# Nanobody designs against a bacterial J domain-containing protein

Target, a J domain-containing protein from bacteria: MSQRDYYEVLEVSKNANEAELKKAYRQKALKFHPDKNPGDQKAEEKFKEASEAYDVLKDSEKRQIYDQFGHDGLKGRGFNGFSGFR

Starting nanobody, numbered sequentially along the chain: QVQLQESGGGLVQPGGSLRLSCSASGSIDSFDAVGWYRQALGKQRELVANIMIEGDTYYIDSVKGRFTISRDNAKNMVYLQMNSLKPEDTAVYFCNAIKLRGGRGGQYIQYWGQGTQVTVSS

Co-folded model of the target and the binder:
């Protein structure tokens, strides 16, 4: 399964600043939160997808790599999905 | 350490109103959302309403138009105005706060109050 563009995931401009990114992430994550969407596998995927997009785009170094090389650039530098444990 | 404490529950007749309050030991501006859940006897706890730090609100369908969530940042208070109460609204109501962490897998932390009983009896 190919990964979606992070800017599309959060529905923000490629020029989005830190505040716009955080707000968009918050809206997506809370919309797809498990408590609003119990047992919904699609919502779970979107919840995780939004979290990953935010982690990359909020970090200026990762964002620059992503903007230049896409998802593959992040893989090559060990940034493929920050660990967040549940 | 965040502590949440509810108040304002009680016994009310159908069609009546109650206002629930939740005080937080820390600034509620530090949370991504604050809100209310409820748990009726024999049922799972369910989200009722929440309000995002930006002010956006969410309500489950069964309470839309009857319940209003609000926050007072200066007092570190969250409120749930419950109008046109029905017997089906009978439950323990819990204050909740959410802090999103992000990361792979989508992490978040929830903080809970002790609950306040709302009973709507005919």
């Amino acid at each position: 399964m190919s990964q979606r563009d992070y800017y599309e995931v959060l529905e923000v401009s490629k020029n989005a600043n830190e505040a716009e990114l955080k707000k968009a992430y918050r809206q997506k994550a809370l919309k797809f939160h498990p408590d609003k969407n119990p047992g919904d596998q699609k919502a779970e995927e979107k919840f995780k997808e939004a979290s990953e997009a935010y982690d990359v785009l909020k970090d200026s170094e990762k964002r620059q790599i992503y903007d230049q090389f896409g998802h593959d650039g992040l893989k090559g530098r060990g940034f493929n999905g920050f660990s967040g444990f549940r | 350490q965040v502590q949440l404490q509810e108040s304002g529950g009680g016994l009310v007749q159908p069609g009546g109103s109650l206002r629930l309050s939740c005080s937080a030991s820390g600034s509620i501006d530090s949370f991504d959302a604050v809100g209310w859940y409820r748990q009726a006897l024999g049922k799972q706890r369910e989200l009722v309403a929440n309000i995002m730090i930006e002010g956006d609100t969410y309500y489950i369908d069964s309470v839309k138009g009857r319940f209003t969530i609000s926050r007072d940042n200066a007092k570190n208070m969250v409120y749930l105005q419950m109008n046109s109460l029905k017997p089906e609204d009978t439950a323990v109501y819990f204050c909740n706060a959410i802090k999103l962490r992000g990361g792979r897998g989508g992490q978040y932390i929830q903080y809970w109050g002790q609950g306040t009983q709302v009973t709507v009896s005919s």

All structures and binding outcomes here are predictions from modeled complexes, not measurements.

## Step 1: M52I+K99D+Q110H

The starting nanobody is the first reference, the design to beat. Its CDR2 residue M52 lies against target R26, Q27 and L30. In CDR3, K99 makes no lasting contact and Q110 hydrogen-bonds to target D35.

Predicted binding is weaker with these replacements. The variant cannot be placed reliably on the target, so no contact explains the loss. The reference stays, as it does whenever a step fails to improve on it.

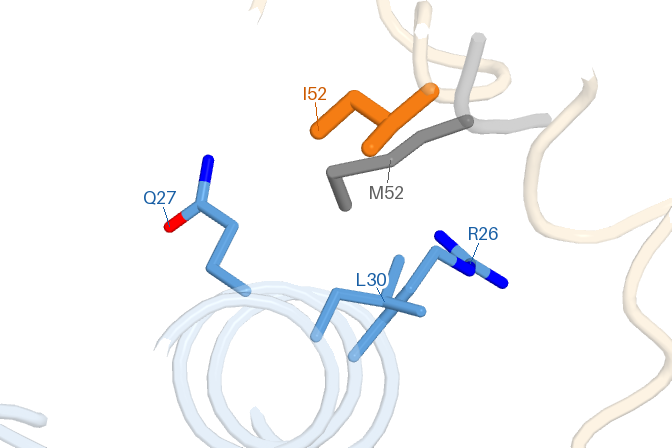
M52I beside target R26, Q27 and L30, with the old side chain gray, the new one orange and target residues blue. These views use one predicted model apiece and draw its polar contacts as dashes; only those that persist from model to model count as bonds in the text.

## Step 2: Y58Q+G106I+Q107E

Y58 in CDR2 rests on target K36. In CDR3, G106 grazes target F47, K48 and S51, while Q107 grazes target Y25 and S51.

The combination is computed to be strongly unfavorable, and its binding geometry is uncertain. A branched side chain in place of glycine may restrict the loop, but the three effects cannot be separated.

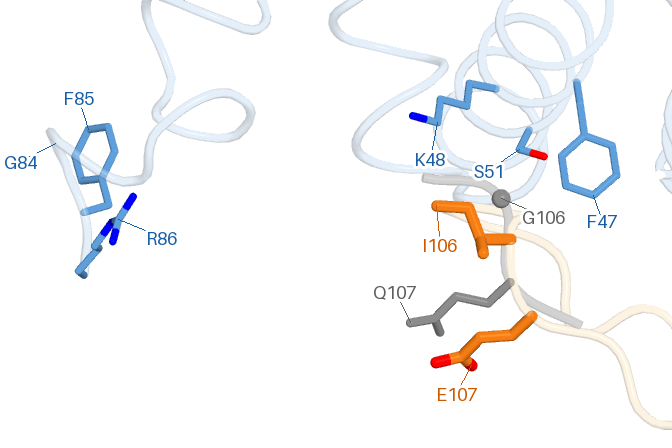
G106I+Q107E with target F47, K48, S51 and G84 to R86.

## Step 3: D32S+R104M+G105Q

D32 in CDR1 forms salt bridges with target K22 and R26. The CDR3 residues are peripheral, R104 brushing target D55 and G105 brushing target F47 and K48.

Predicted binding is much weaker, with no dependable model of the complex. Serine cannot supply the charge that pairs with this basic patch, a plausible cause, though the loop replacements may contribute.

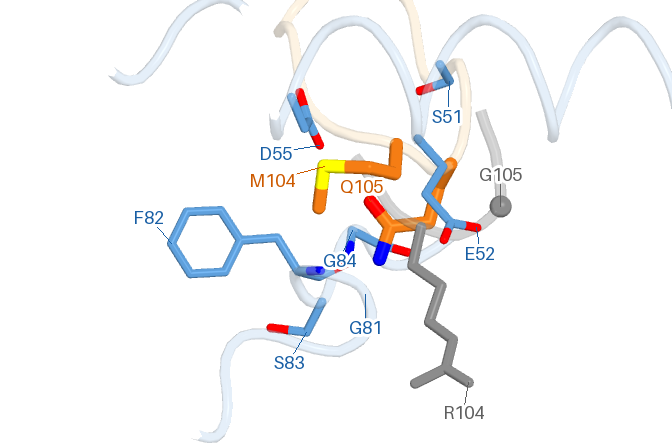
R104M+G105Q overlaid on the reference pose, near target S51, E52, D55 and G81 to G84.

## Step 4: L100F

L100 in CDR3 nestles among Y25, R26, A29 and L30 on a target helix.

Phenylalanine here is computed to be unfavorable. The ring keeps those neighbors and also reaches target H33 and F47. Elsewhere, however, binder D32 loses its salt bridge to target K22, binder I98 loses its packing against target L30, and binder Y108 loses target P34. The larger side chain probably shifts the nanobody, gaining local contact at the expense of the overall fit.

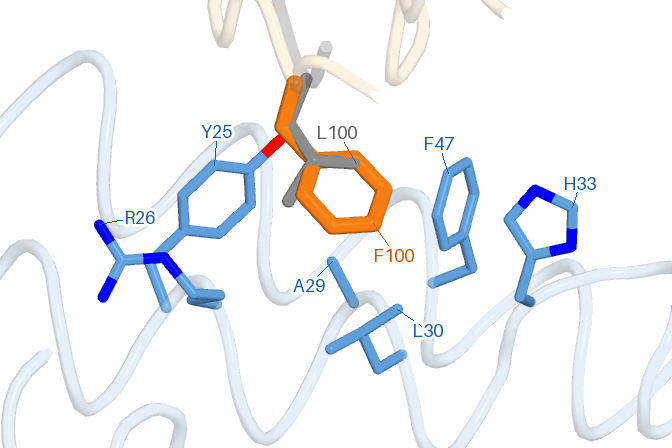
L100F among target Y25, R26, A29, L30, H33 and F47.

## Step 5: L100Y+G103Y+G106N

All three sites are in CDR3. L100 covers the target helix from Y25 to L30, the backbone of G103 hydrogen-bonds to target S51, and G106 skims target F47, K48 and S51.

The result is much weaker predicted binding, and no trustworthy pose emerges. Every replacement adds bulk and two remove flexible glycines, so the loop may no longer fit.

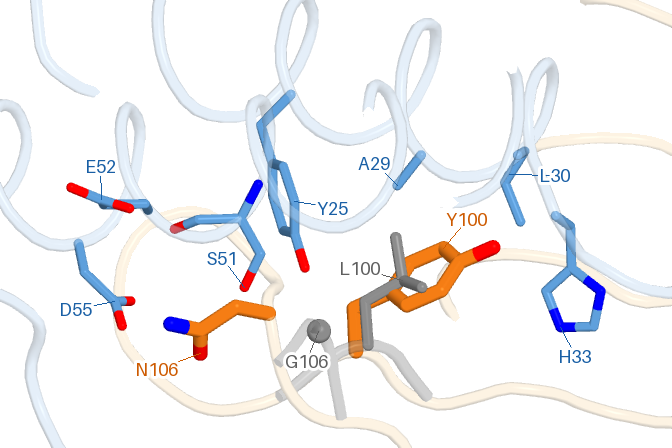
L100Y+G106N superimposed on the reference pose, with target Y25, A29, L30, H33, S51, E52 and D55.

## Step 6: Y58R+I98Q+Y108D

Binder Y58 contacts target K36. In CDR3, I98 leans on target L30, and Y108 lies against target H33, P34 and F47.

This set is computed to be highly unfavorable and leaves the pose unresolved. Possible reasons are that polar groups replace two side chains suited to nonpolar packing, and that arginine brings positive charge toward a target lysine.

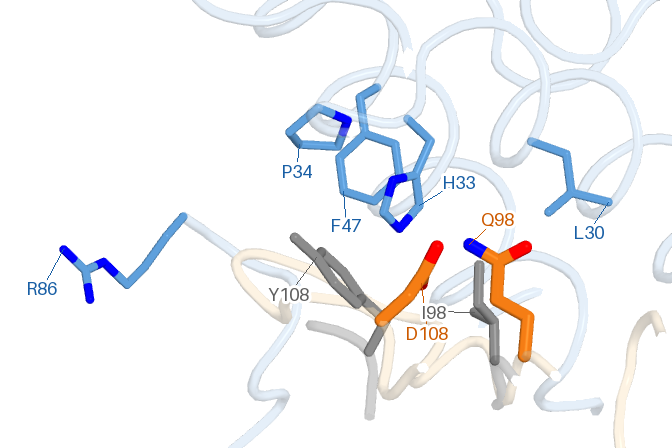
I98Q+Y108D with target L30, H33, P34, F47 and R86.

## Step 7: I98L+Q107S+Q110H

Within CDR3, I98 sits against target L30, Q107 lightly touches target Y25 and S51, and Q110 hydrogen-bonds to target D35.

Predicted binding is stronger, and this variant becomes the reference. Binder L98 only grazes target L30 and H33, binder S107 grazes target Y25 and R86, and binder H110 retains the bond to target D35. These contacts do not explain the gain, and no single replacement can take the credit.

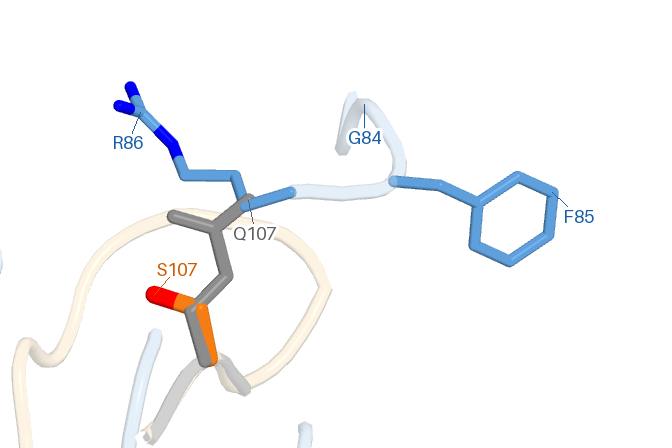
Q107S near target G84, F85 and R86.

## Step 8: E54Q+Y58R+Y108P

E54 in CDR2 lies along target K23 and R26, forming a salt bridge with the latter. Binder Y58 meets target K36, and binder Y108 covers target H33, P34 and F47.

Together the replacements make predicted binding much weaker, and the nanobody has no reliable placement. Removing an acid and two aromatic rings probably costs several interactions at once, and proline may also distort CDR3.

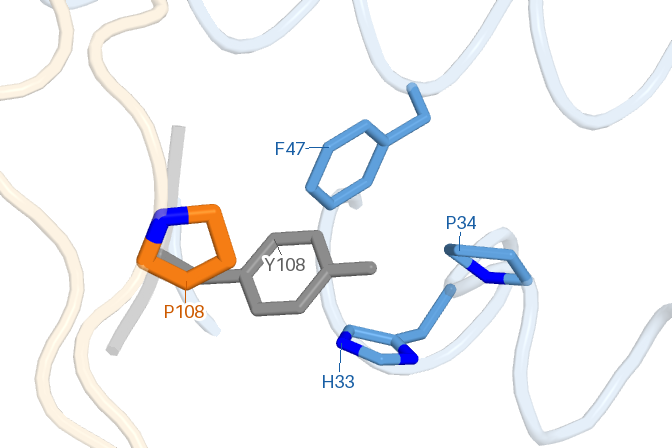
Y108P laid onto the reference pose beside target H33, P34 and F47.

## Step 9: R101F

R101 in CDR3 makes only glancing contact with target Y25, K58 and R86.

Predicted binding is essentially unchanged, and the reference keeps arginine. Binder F101 hydrogen-bonds to target K58 through its backbone, which requires no particular side chain. The similar performance of such different residues suggests that this side chain contributes little.

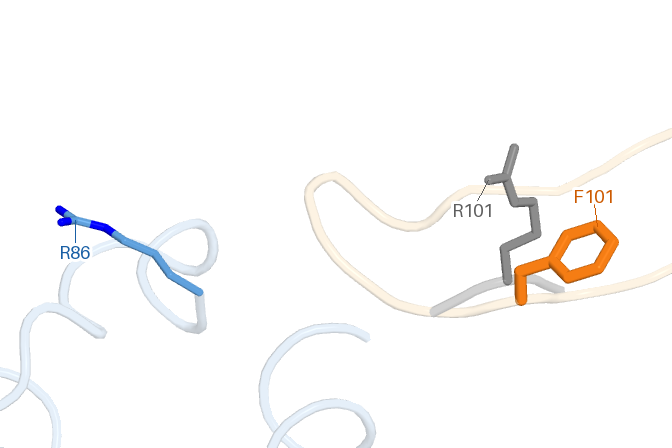
R101F next to target R86.

## Step 10: Y58Q+G106V+S107A

Binder Y58 rests against target K36. Binder G106 skims target F47, K48 and S51, and binder S107 skims target Y25 and R86.

The step is computed to be unfavorable. Binder Q58 now meets target L30 instead, binder V106 has no persistent partner, and binder A107 settles against target F47. The new contacts may not repay the loss of tyrosine's ring against the lysine, or of glycine's flexibility.

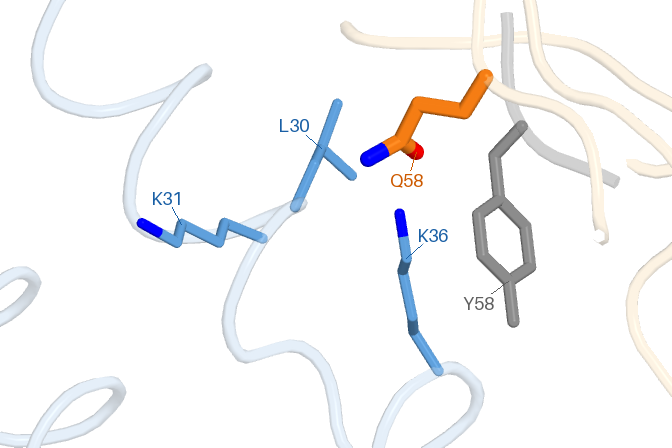
Y58Q with target L30, K31 and K36.

## Step 11: I53V

I53 in CDR2 presses against target R26, the arginine that also pairs with binder D32 and E54.

Valine is computed to be favorable and joins the reference. It keeps the same contact with one carbon fewer. The smaller side chain may let the arginine sit more comfortably by the two acids, although the contacts themselves reveal no cause.

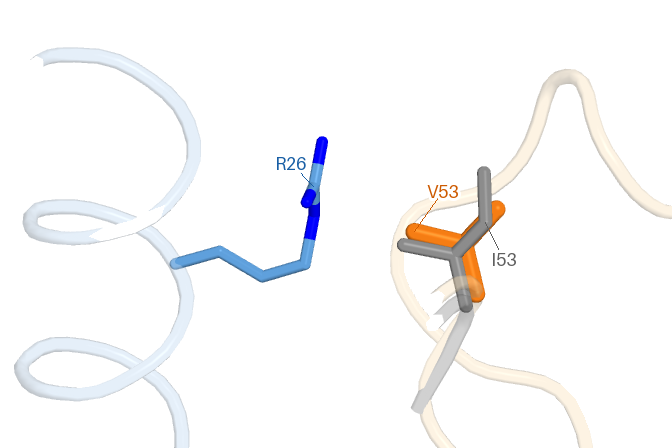
I53V against target R26.

## Step 12: E54D

Binder E54 contacts target K23 and R26 and makes a salt bridge to the arginine.

With aspartate, predicted binding is weaker. Binder D54 merely brushes target K23 and Q27, and the salt bridge is gone. Because the charge is the same and the side chain is one methylene shorter, reach appears to be what matters.

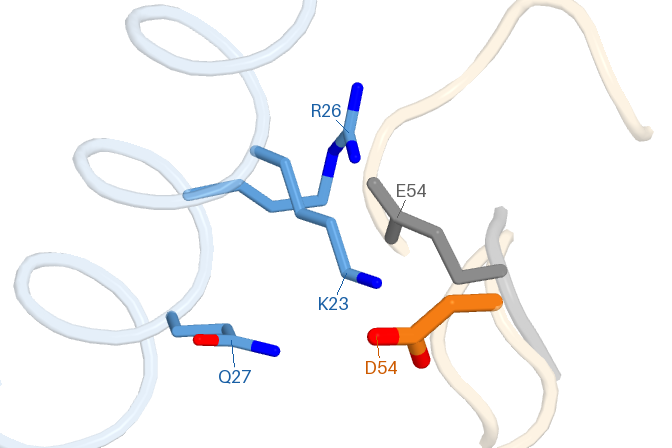
E54D beside target K23, R26 and Q27.

## Step 13: D29S+E54D+G105P

D29 in CDR1 has no regular target partner. Binder E54 engages target K23 and R26, and binder G105 grazes target K48.

Predicted binding falls to a much weaker level. Binder S29 and P105 hold no contact, and binder D54 only skims target Q27. The damage spreads: framework residue L47 loses target K36, and binder M52 loses target R26 and Q27. The drop exceeds that of E54D alone, suggesting that at least one other replacement compounds the missing salt bridge.

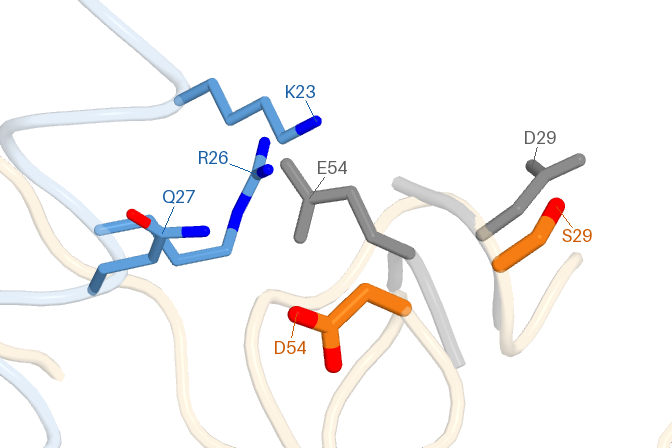
D29S+E54D with target K23, R26 and Q27.

## Step 14: D29S

Binder D29, which makes no sustained contact with the target, is now replaced alone.

The change is computed to be neutral and is not carried forward. Serine finds no partner either. This acid seems dispensable, making it an unlikely main cause of the loss in step 13.

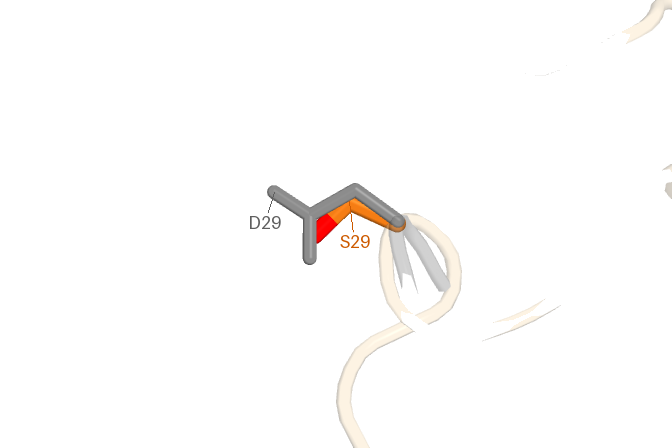
D29S, with no target residue near enough to be drawn.

## Step 15: D32E+E54Q+G102S

In the current reference, binder D32 and E54 both form salt bridges with target R26. The backbone of G102 in CDR3 hydrogen-bonds to target Y25 and S51.

The trio is computed to be very unfavorable, without a credible binding pose. Lengthening one acid and neutralizing the other could disrupt the pairing with the arginine, while serine could alter the loop backbone. Their shares are unknown.

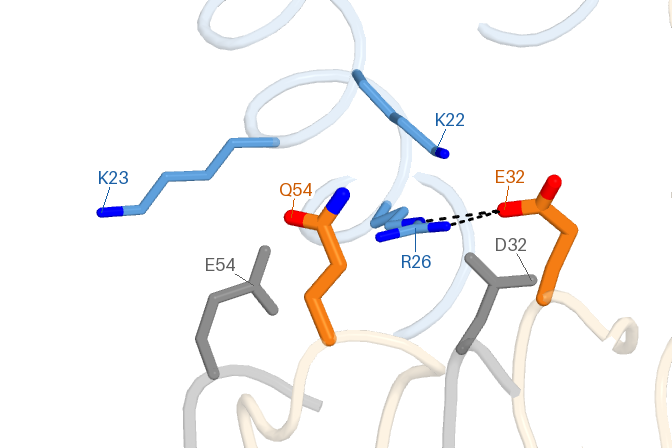
D32E+E54Q near target K22, K23 and R26.

## Step 16: G105P

G105 lies in the glycine-rich stretch of CDR3, in slight contact with target K48.

Proline gives weaker predicted binding. The light touch on the lysine remains, but binder G102 loses its backbone hydrogen bond to target S51. Proline restricts backbone angles, so it probably reshapes the loop enough to disturb a bond several residues away.

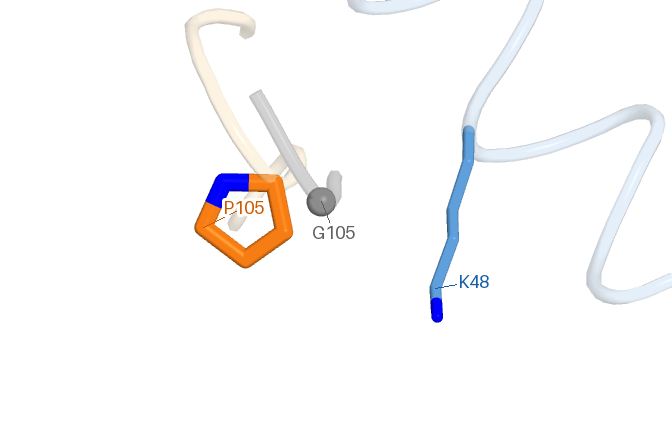
G105P beside target K48.

## Step 17: E54D+R101F+G105P

Binder E54 pairs with target R26 and contacts target K23. Binder R101 brushes target Y25 and K58, and binder G105 brushes target K48.

Predicted binding is much weaker than for the reference. Binder F101 gains a backbone hydrogen bond to target K58, but binder D54 only grazes target Q27 and binder P105 has no stable contact. Binder M52 also loses target R26 and Q27, and binder G102 loses its bond to target S51. The separate penalties of E54D and G105P appear to accumulate.

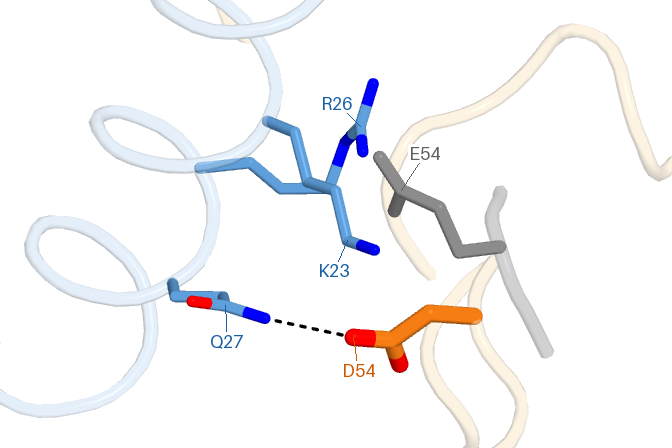
E54D with target K23, R26 and Q27.

## Step 18: M52S+T57I+H110Q

In CDR2, M52 spans target R26, Q27 and L30, while T57 has no consistent partner. Binder H110, which here reverts to the starting glutamine, hydrogen-bonds to target D35.

The combination is computed to be favorable and becomes the reference. Binder S52 just reaches target L30, binder I57 still lacks a partner, and binder Q110 keeps the bond to target D35. Binder R104 gains contact with target G81. A smaller residue at binder position 52 may let the nanobody settle differently, but none of these replacements is tested alone.

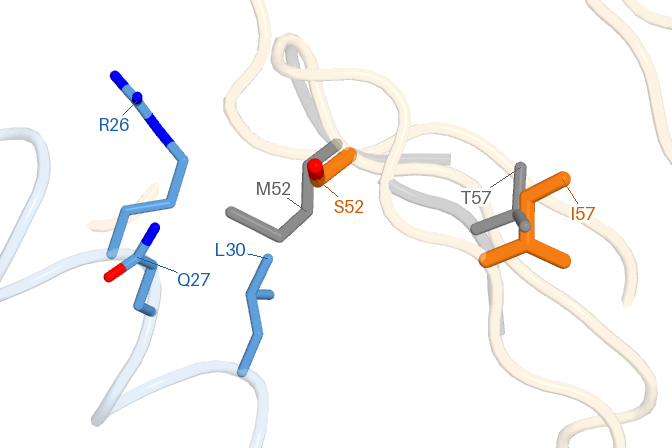
M52S+T57I with target R26, Q27 and L30.

## The resulting design: M52S+I53V+T57I+I98L+Q107S

The best design overall comes from step 18: QVQLQESGGGLVQPGGSLRLSCSASGSIDSFDAVGWYRQALGKQRELVANISVEGDIYYIDSVKGRFTISRDNAKNMVYLQMNSLKPEDTAVYFCNALKLRGGRGGSYIQYWGQGTQVTVSS

Its predicted binding is much stronger than that of the starting nanobody, and its interface is modeled with confidence.

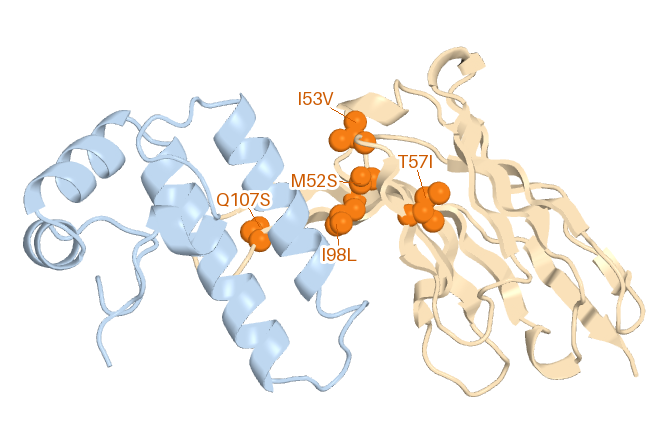
The final complex, with the target pale blue, the binder pale orange and side chains that differ from the start as orange spheres.

## What the predictions favor against this target

The target's basic patch of K22, K23 and R26 favors acids with suitable reach. Binder D32 and E54 supply them, with valine preferred over isoleucine at binder position 53. The evidence is clearest for E54, where even aspartate weakens predicted binding; D32 is only ever changed alongside other residues.

The target's helical surface from Y25 to L30 is covered by binder A33 and L100, with leucine preferred to the larger phenylalanine. Binder Y108 covers target H33, P34 and F47, and binder Y58 and L47 meet target K36. Every variant lacking either tyrosine fares worse, though all carry other replacements. Target D35 takes hydrogen bonds from framework Y37 and from glutamine or histidine at binder position 110.

CDR3 also binds through its backbone, with positions 101 to 103 reaching target K58, Y25 and S51. The predictions favor keeping this loop's glycines, and avoiding proline at binder position 105, extra bulk at 100 and a shortened acid at 54. The binder tolerates D29S and R101F. The predicted gains come from steps that preserve the main contacts while adjusting, and often shrinking, the side chains around them.